Mutating a minibinder against a serine/threonine protein kinase

Our target is a serine/threonine protein kinase, possibly just one domain of it.

Here is the target sequence: MQEEKKKIVDIKELGLSGGDFNLPLLSQLAGKEIVIREIRFGEGKFGKYAVVKLDSGEEYRTTSEVIMKQLEKMQQVLQDSMVKARVKKVRNYYILD

And here is the starting binder: MSEEERRRRRLARLLQRIFERDALENFKRALRRQGFLRTDDREEIFEEMARRAVEDPELARYFRDLFQENDLEAYREFEREMRRARRQ

Predicted structure:
């Protein structure tokens, strides 16, 4: 007979999924050159996103479909290198160039 | 029809127009997972999205950020409609 039971906590009660949503948008760096050290992809309450960690340690999030495709393509390079790029506004959206 | 209903309808039509563009497939996929969109073209889905955006600040912020990063024209239109919704 168990004397003590651990409380069951729904992971939503911990609020862990909301932390990435508070990160600044990568597009705020438009016009600047960045050095990407790491990337990770997430699935938030409303959809997919990515987080970019710069060589400075700063983290930025993005829901840009164009940029997320670029990030997917660079994942293998990031295993042993950092990627330098400029955050560029083109007419109606953003890219890494 | 109330002023709130007119604003919601305008926002719903804006969302529908934006969804007809090519650039938001991940957004459409995410909304399908939340039950907003099916593989159909029912206008009621956009009405529900608009209603929730007015009532749920997190969803409104998500739409704003999504449009800002993917379609600046949509972003400007969405911000205009949301400002109208906040006016009494």
């Amino acid at each position: 007979m168990q004397e003590e039971k651990k409380k069951i906590v729904d992971i939503k009660e911990l609020g862990l999924s909301g932390g990435d949503f508070n990160l600044p948008l990568l597009s705020q760096l438009a016009g600047k050159e960045i050095v990407i050290r790491e990337i990770r992809f997430g699935e938030g309450k409303f959809g997919k996103y990515a987080v970019v960690k710069l060589d400075s340690g700063e983290e930025y999030r993005t829901t840009s479909e164009v940029i997320m495709k670029q990030l997917e393509k660079m994942q293998q390079v990031l295993q042993d290198s950092m990627v330098k790029a400029r955050v560029k506004k083109v007419r109606n959206y953003y890219i890494l160039d | 029809m109330s002023e709130e209903e007119r604003r919601r309808r305008r926002l719903a039509r804006l969302l529908q127009r934006i969804f007809e563009r090519d650039a938001l497939e991940n957004f459409k996929r995410a909304l399908r997972r939340q039950g907003f969109l099916r593989t159909d073209d029912r206008e009621e889905i956009f009405e529900e999205m608009a209603r929730r955006a007015v009532e749920d600040p997190e969803l409104a912020r998500y739409f704003r950020d999504l449009f800002q990063e993917n379609d600046l024209e949509a972003y400007r239109e969405f911000e205009r409609e949301m400002r109208r919704a906040r006016r009494q």

Every structure and effect we discuss is computed, and none has experimental confirmation.

We begin with a candidate carrying A30→T, L59→R and E69→N. The short version: likely much worse binding. In the starting design, our first baseline, A30 and L59 rest against the target's F46, while E69 hydrogen-bonds to the target's T62 and T63. The candidate cannot be placed reliably, so its new contacts are unknown. A charge beside the aromatic ring could be costly, as could shortening E69.

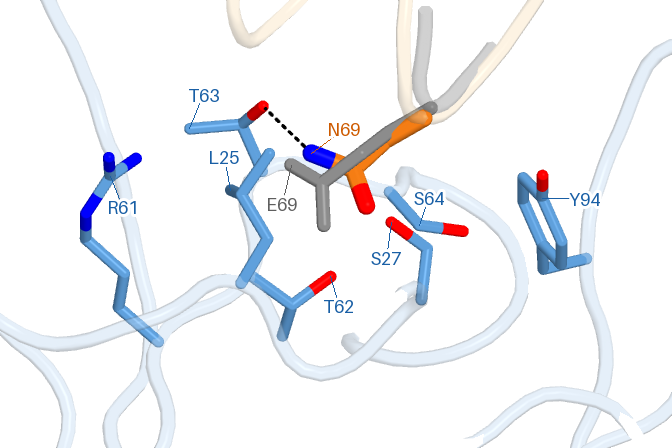
E69→N near target L25, T62, T63 and S64, with the old side chain gray, the new one orange and target residues blue. These views use one predicted model apiece and draw its polar contacts as dashes; the text counts only contacts that most of the models share.

Next we evaluate E69→N with L72→I. This binder is predicted to bind far more weakly than the baseline. L72, in the fifth helix, normally lies against the target's K89, N92 and Y94. Isoleucine branches closer to the backbone and may fit poorly, but the pose is again uncertain, and we cannot separate the two mutations.

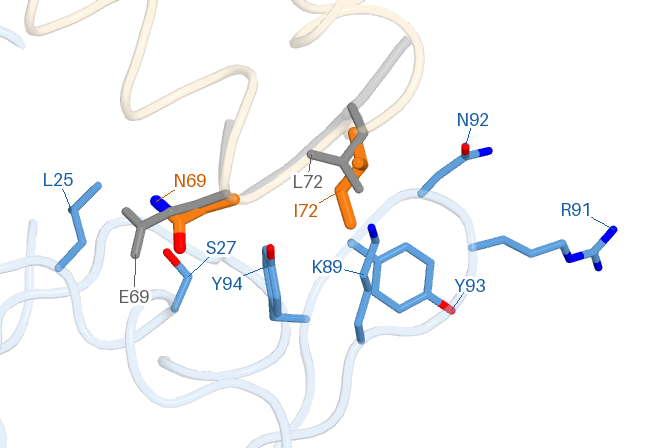
E69→N and L72→I, with target L25, S27, K89, N92 and Y94.

The combination of E69→L and E73→M seems to hurt predicted binding badly. No dependable pose emerges. E73 hydrogen-bonds to the target's N92 through its backbone, which methionine could also do. Leucine, though, cannot reproduce the side-chain hydrogen bonds of E69, so suspicion leans toward that position in the fourth helix.

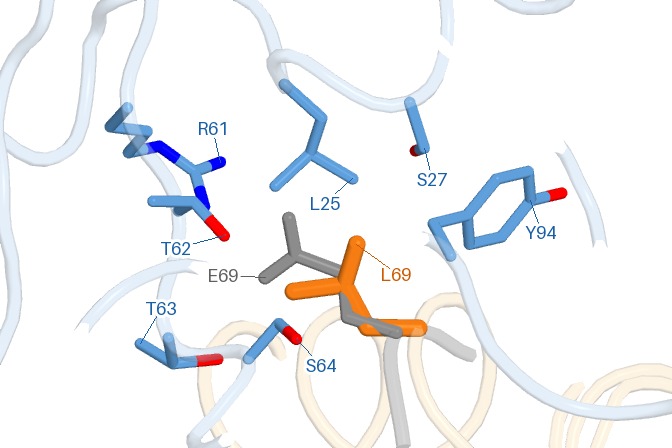
E69→L among target L25, T62, T63 and S64.

With E25→D and R61→Q in place, predicted binding falls. The binder's E25 has no consistent partner. Its R61 lies against the target's F21 and hydrogen-bonds to that residue's backbone, despite the like charge of the target's own R61 nearby. Glutamine removes the repulsion but may give up useful reach, though the pose is too uncertain to tell.

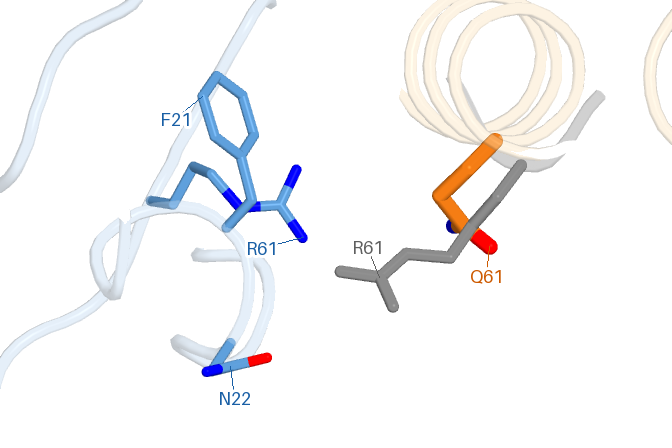
R61→Q beside target F21, N22 and R61.

If we make N26→V, A30→N and Q68→H, predicted binding goes up. In the second helix, N26 has no regular contact, whereas valine settles against the target's E43 and G47. N30 keeps alanine's contact with target F46 and adds a hydrogen bond to the backbone of target K45. Q68 only grazes the target, while histidine meets its Y94 and hydrogen-bonds to its S27.

Elsewhere, the binder's R29 gains a salt bridge to target E43, and its Y62 loses a hydrogen bond to the target's F46 backbone. Any of the three mutations could contribute, and all go into the new baseline.

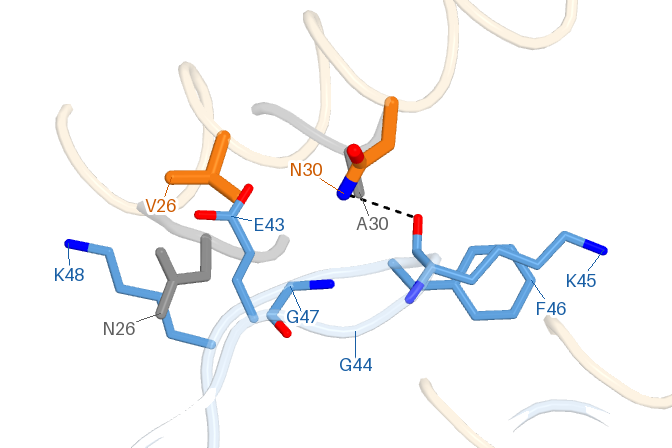
A30→N and N26→V near target E43, K45, F46 and G47, with the old binder laid onto the new pose.

For H68→Q with N70→H, predicted binding is much lower. The first mutation undoes the histidine we just added. The second replaces an asparagine that hydrogen-bonds to the backbone of target T63 and E65. This candidate has no trustworthy pose. Since the starting design accommodates Q68, a plausible reading is that the bulkier ring at 70 disturbs a close polar fit.

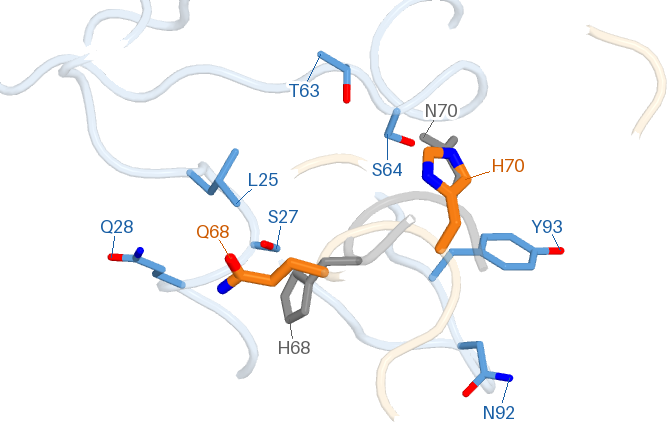
N70→H and H68→Q, with target S27, T63, S64 and N92.

Now take E69→D, N70→P and R76→Y. In short, expect much worse binding. Aspartate keeps the charge of E69 with less reach, proline lacks the hydrogen-bonding amide of N70, and tyrosine removes a positive charge near the target's K89. With no reliable placement, we can only infer that the losses outweigh any relief from repulsion.

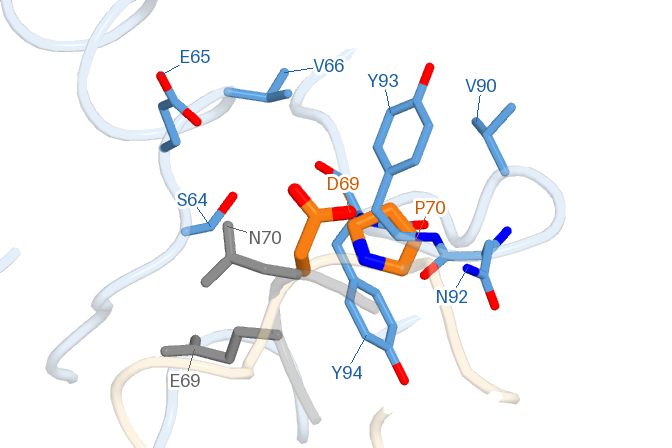
E69→D and N70→P near target S64, E65 and Y94, with the candidate laid onto the earlier design's pose.

We turn to Q16→R and E20→S. This binder is predicted to bind far more strongly than the baseline. Position 16, in the first helix, has no lasting target contact before or after. Neither does E20 in the following loop, but serine there hydrogen-bonds to the target's E65. Replacing an acid with a small hydroxyl plausibly suits that acidic neighbor, although neither mutation is tested alone.

The binder's N30 also switches its hydrogen bond from the target's K45 backbone to E43, and the binder's Q34 takes up that backbone. Both mutations join the baseline.

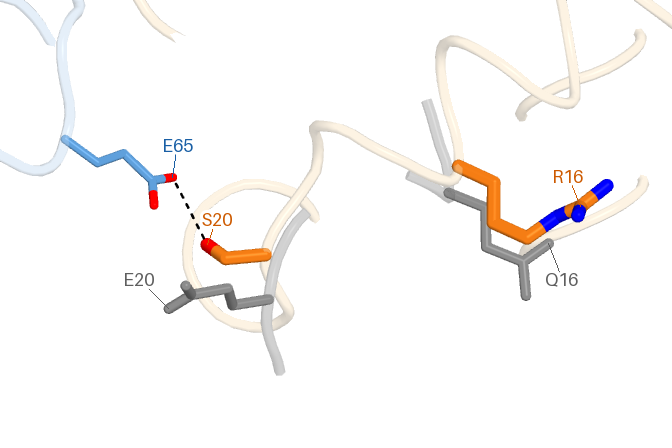
E20→S and Q16→R, shown with target E65.

Together, L15→G, D71→N and L72→E seem to hurt a great deal in the prediction. Position 15 stays off the interface, though glycine may weaken its helix. At loop position 71, the hydrogen bond to target N92 becomes a backbone-to-backbone one. E72 still holds N92 but loses leucine's contacts with target K89 and Y94, suggesting that this patch prefers a nonpolar side chain.

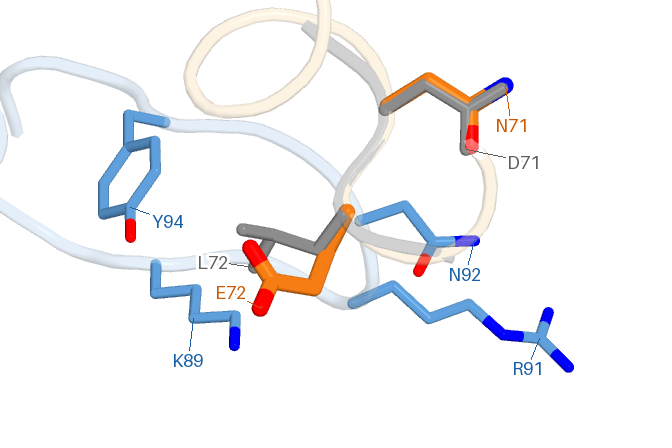
L72→E and D71→N beside target K89, N92 and Y94.

With L66→F and D71→N, predicted binding drops. Either residue at 66 only brushes the target's T63, and N71 hydrogen-bonds to target N92 as aspartate does. Elsewhere, the binder's E69 loses a hydrogen bond to target S27, while its H68 gains one to target Y94. These contacts do not clearly explain the decline.

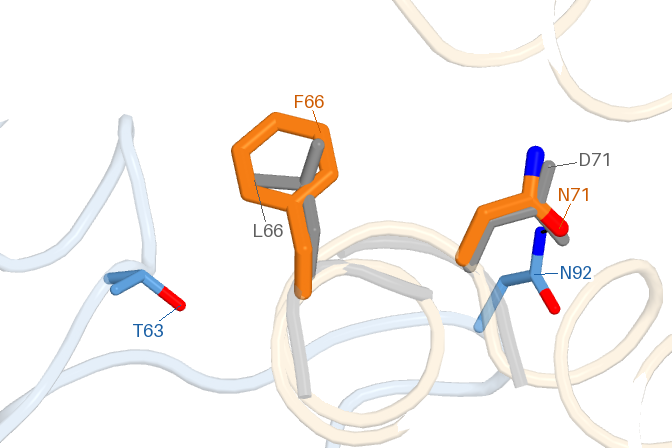
D71→N and L66→F, with target T63 and N92.

If we make A23→S and L72→E, predicted binding goes down sharply. Position 23 still hardly meets the target's E65. This time E72 forms a salt bridge with target K89, which sounds attractive, but contact with target Y94 is again missing. The binder's V26 also slips from target E43 and G47. Charge pairing apparently does not make up for the lost fit.

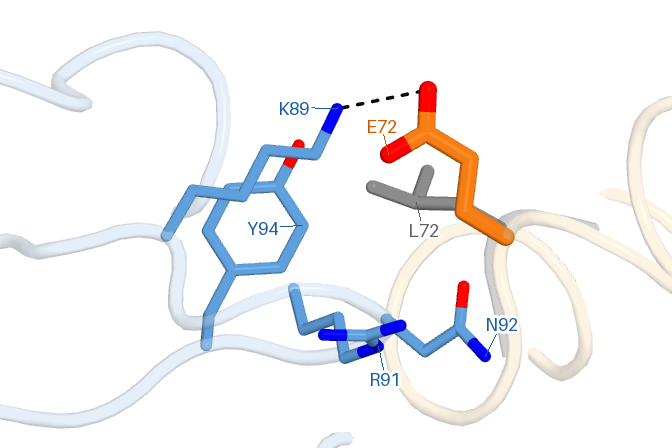
L72→E next to target K89, N92 and Y94.

For L31→F and R61→Y, predicted binding is much lower. Phenylalanine at 31 keeps leucine's contact with the target's F46. Tyrosine at 61 scarcely reaches target F21, and arginine's hydrogen bond to that backbone disappears. Both candidates replacing this arginine fare worse, suggesting it is useful despite the neighboring charge, though each carries a second mutation.

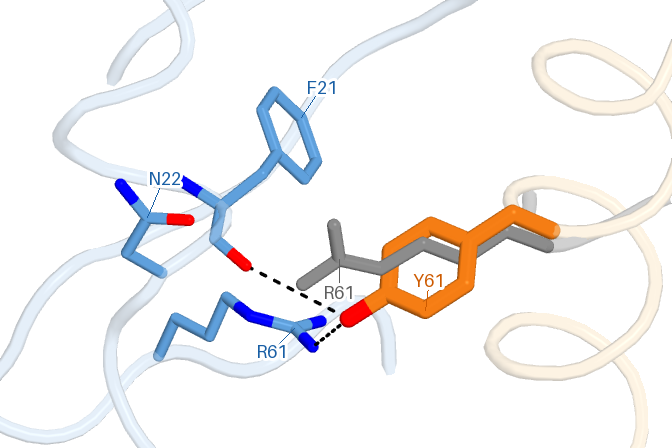
R61→Y near target F21, N22 and R61.

Then come Y62→L and E73→L. The verdict: likely much worse binding. The binder's Y62 lies across target F46 and G47; leucine touches F21 and F46 instead. L73 stays against target N92, but the backbone hydrogen bond goes. The binder's N30 also loses contact with target F46, so a smaller residue at 62 may unsettle the fit around that loop.

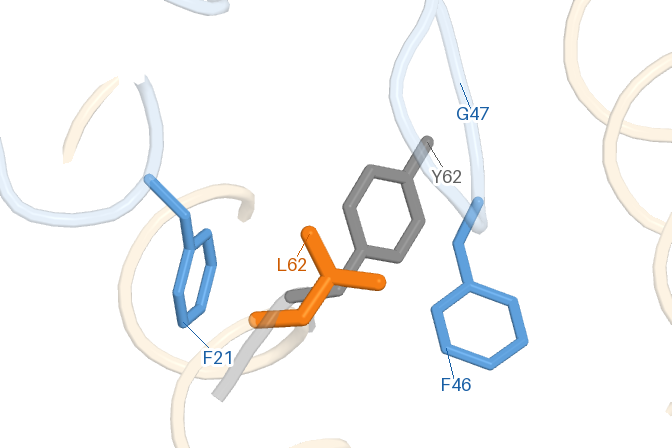
Y62→L among target F21, F46 and G47.

We evaluate F27→V, Q34→G and D65→T. This binder is expected to bind far more weakly than the baseline. Valine retains little of F27's contact with target F46. Glycine gives up Q34's hold on target K45. Threonine still touches target L25 but cannot make D65's salt bridge to target R61. Each mutation removes something, so the loss may be shared.

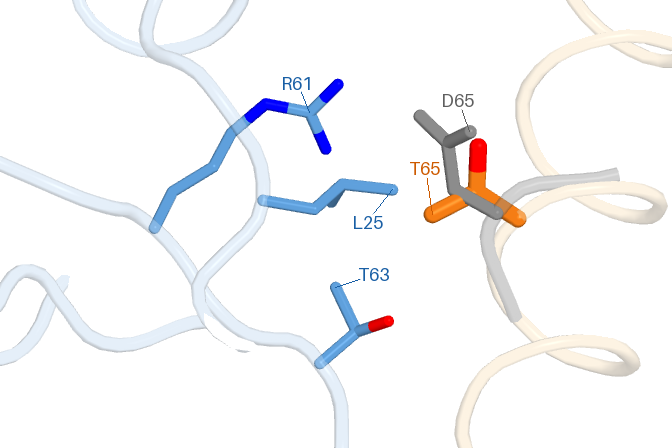
D65→T beside target L25, R61 and T63.

The pairing of A23→N and R29→N seems to hurt predicted binding. N23 gains a hydrogen bond to the backbone of target K48, which alanine does not make. But the short, neutral N29 loses arginine's salt bridge to target E43, and the binder's N30 and Q34 let go of target E43 and K45, respectively. The new bond probably cannot cover those losses.

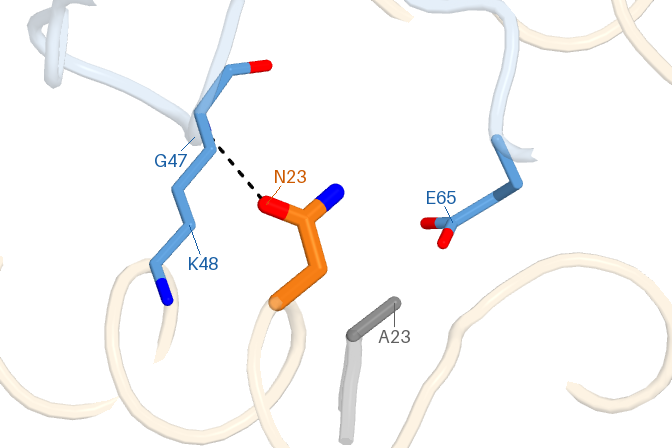
A23→N near target G47, K48 and E65.

With L15→F, L66→F and L72→P in place, predicted binding falls steeply. Position 15 remains away from the target, and F66 only skims its T63 and E65. P72 touches target K89 and N92 but misses Y94. Proline has no backbone NH to donate, and the hydrogen bonds from binder positions 71, 72 and 73 to target N92 all vanish, making it the likeliest culprit.

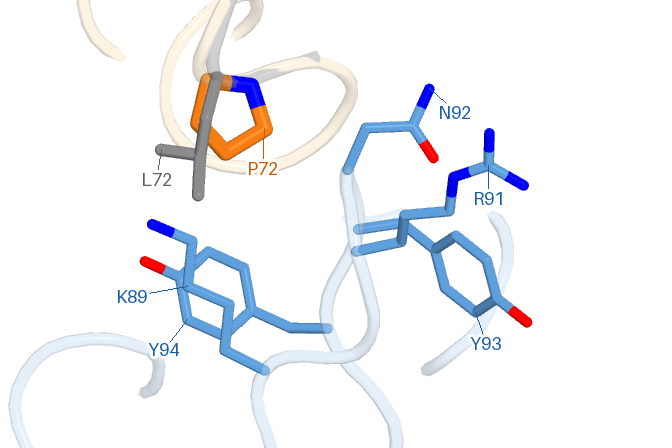
L72→P beside target K89, N92 and Y94.

Our best design overall therefore carries Q16→R, E20→S, N26→V, A30→N and Q68→H, and is predicted to bind far better than the start, with a confidently modelled interface.

Here is its sequence: MSEEERRRRRLARLLRRIFSRDALEVFKRNLRRQGFLRTDDREEIFEEMARRAVEDPELARYFRDLFHENDLEAYREFEREMRRARRQ

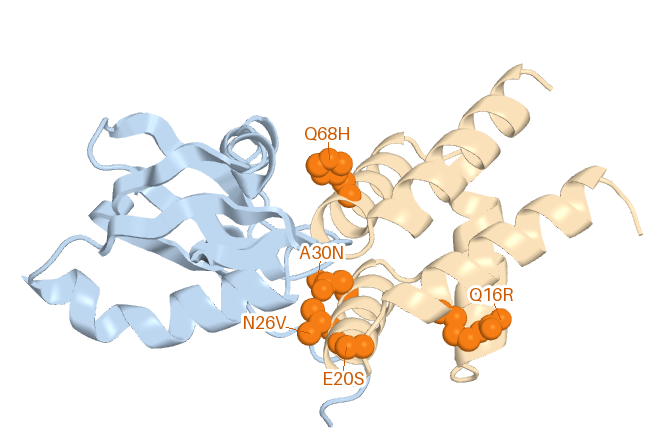
The whole final complex, with the target pale blue, the binder pale orange and the side chains that differ from the start as orange spheres.

So what does this target want? Because the mutations come in groups, our lessons about single positions are inferences. Around the target's F46, the predictions favor aromatic and aliphatic side chains: the binder's F27, L31, L59 and Y62. Beside them, they favor a compact V26, amides at 30 and 34 for hydrogen bonding, and R29 and E58 opposite the target's E43 and K45.

Along the binder's fourth helix, they favor a long R61 reaching target F21, an acidic D65 facing target R61, and H68 against target Y94. E69 and N70 supply a glutamate's reach and a small amide for the target stretch from T62 to E65, with the binder's S20 also offering a hydroxyl to E65. At 72, they favor leucine against target K89 and Y94, with a backbone free to hydrogen-bond to target N92.

The predictions argue against shortening E69 or making it nonpolar, putting a ring at 70, placing an acid or proline at 72, and trimming the side chains around the target's F46.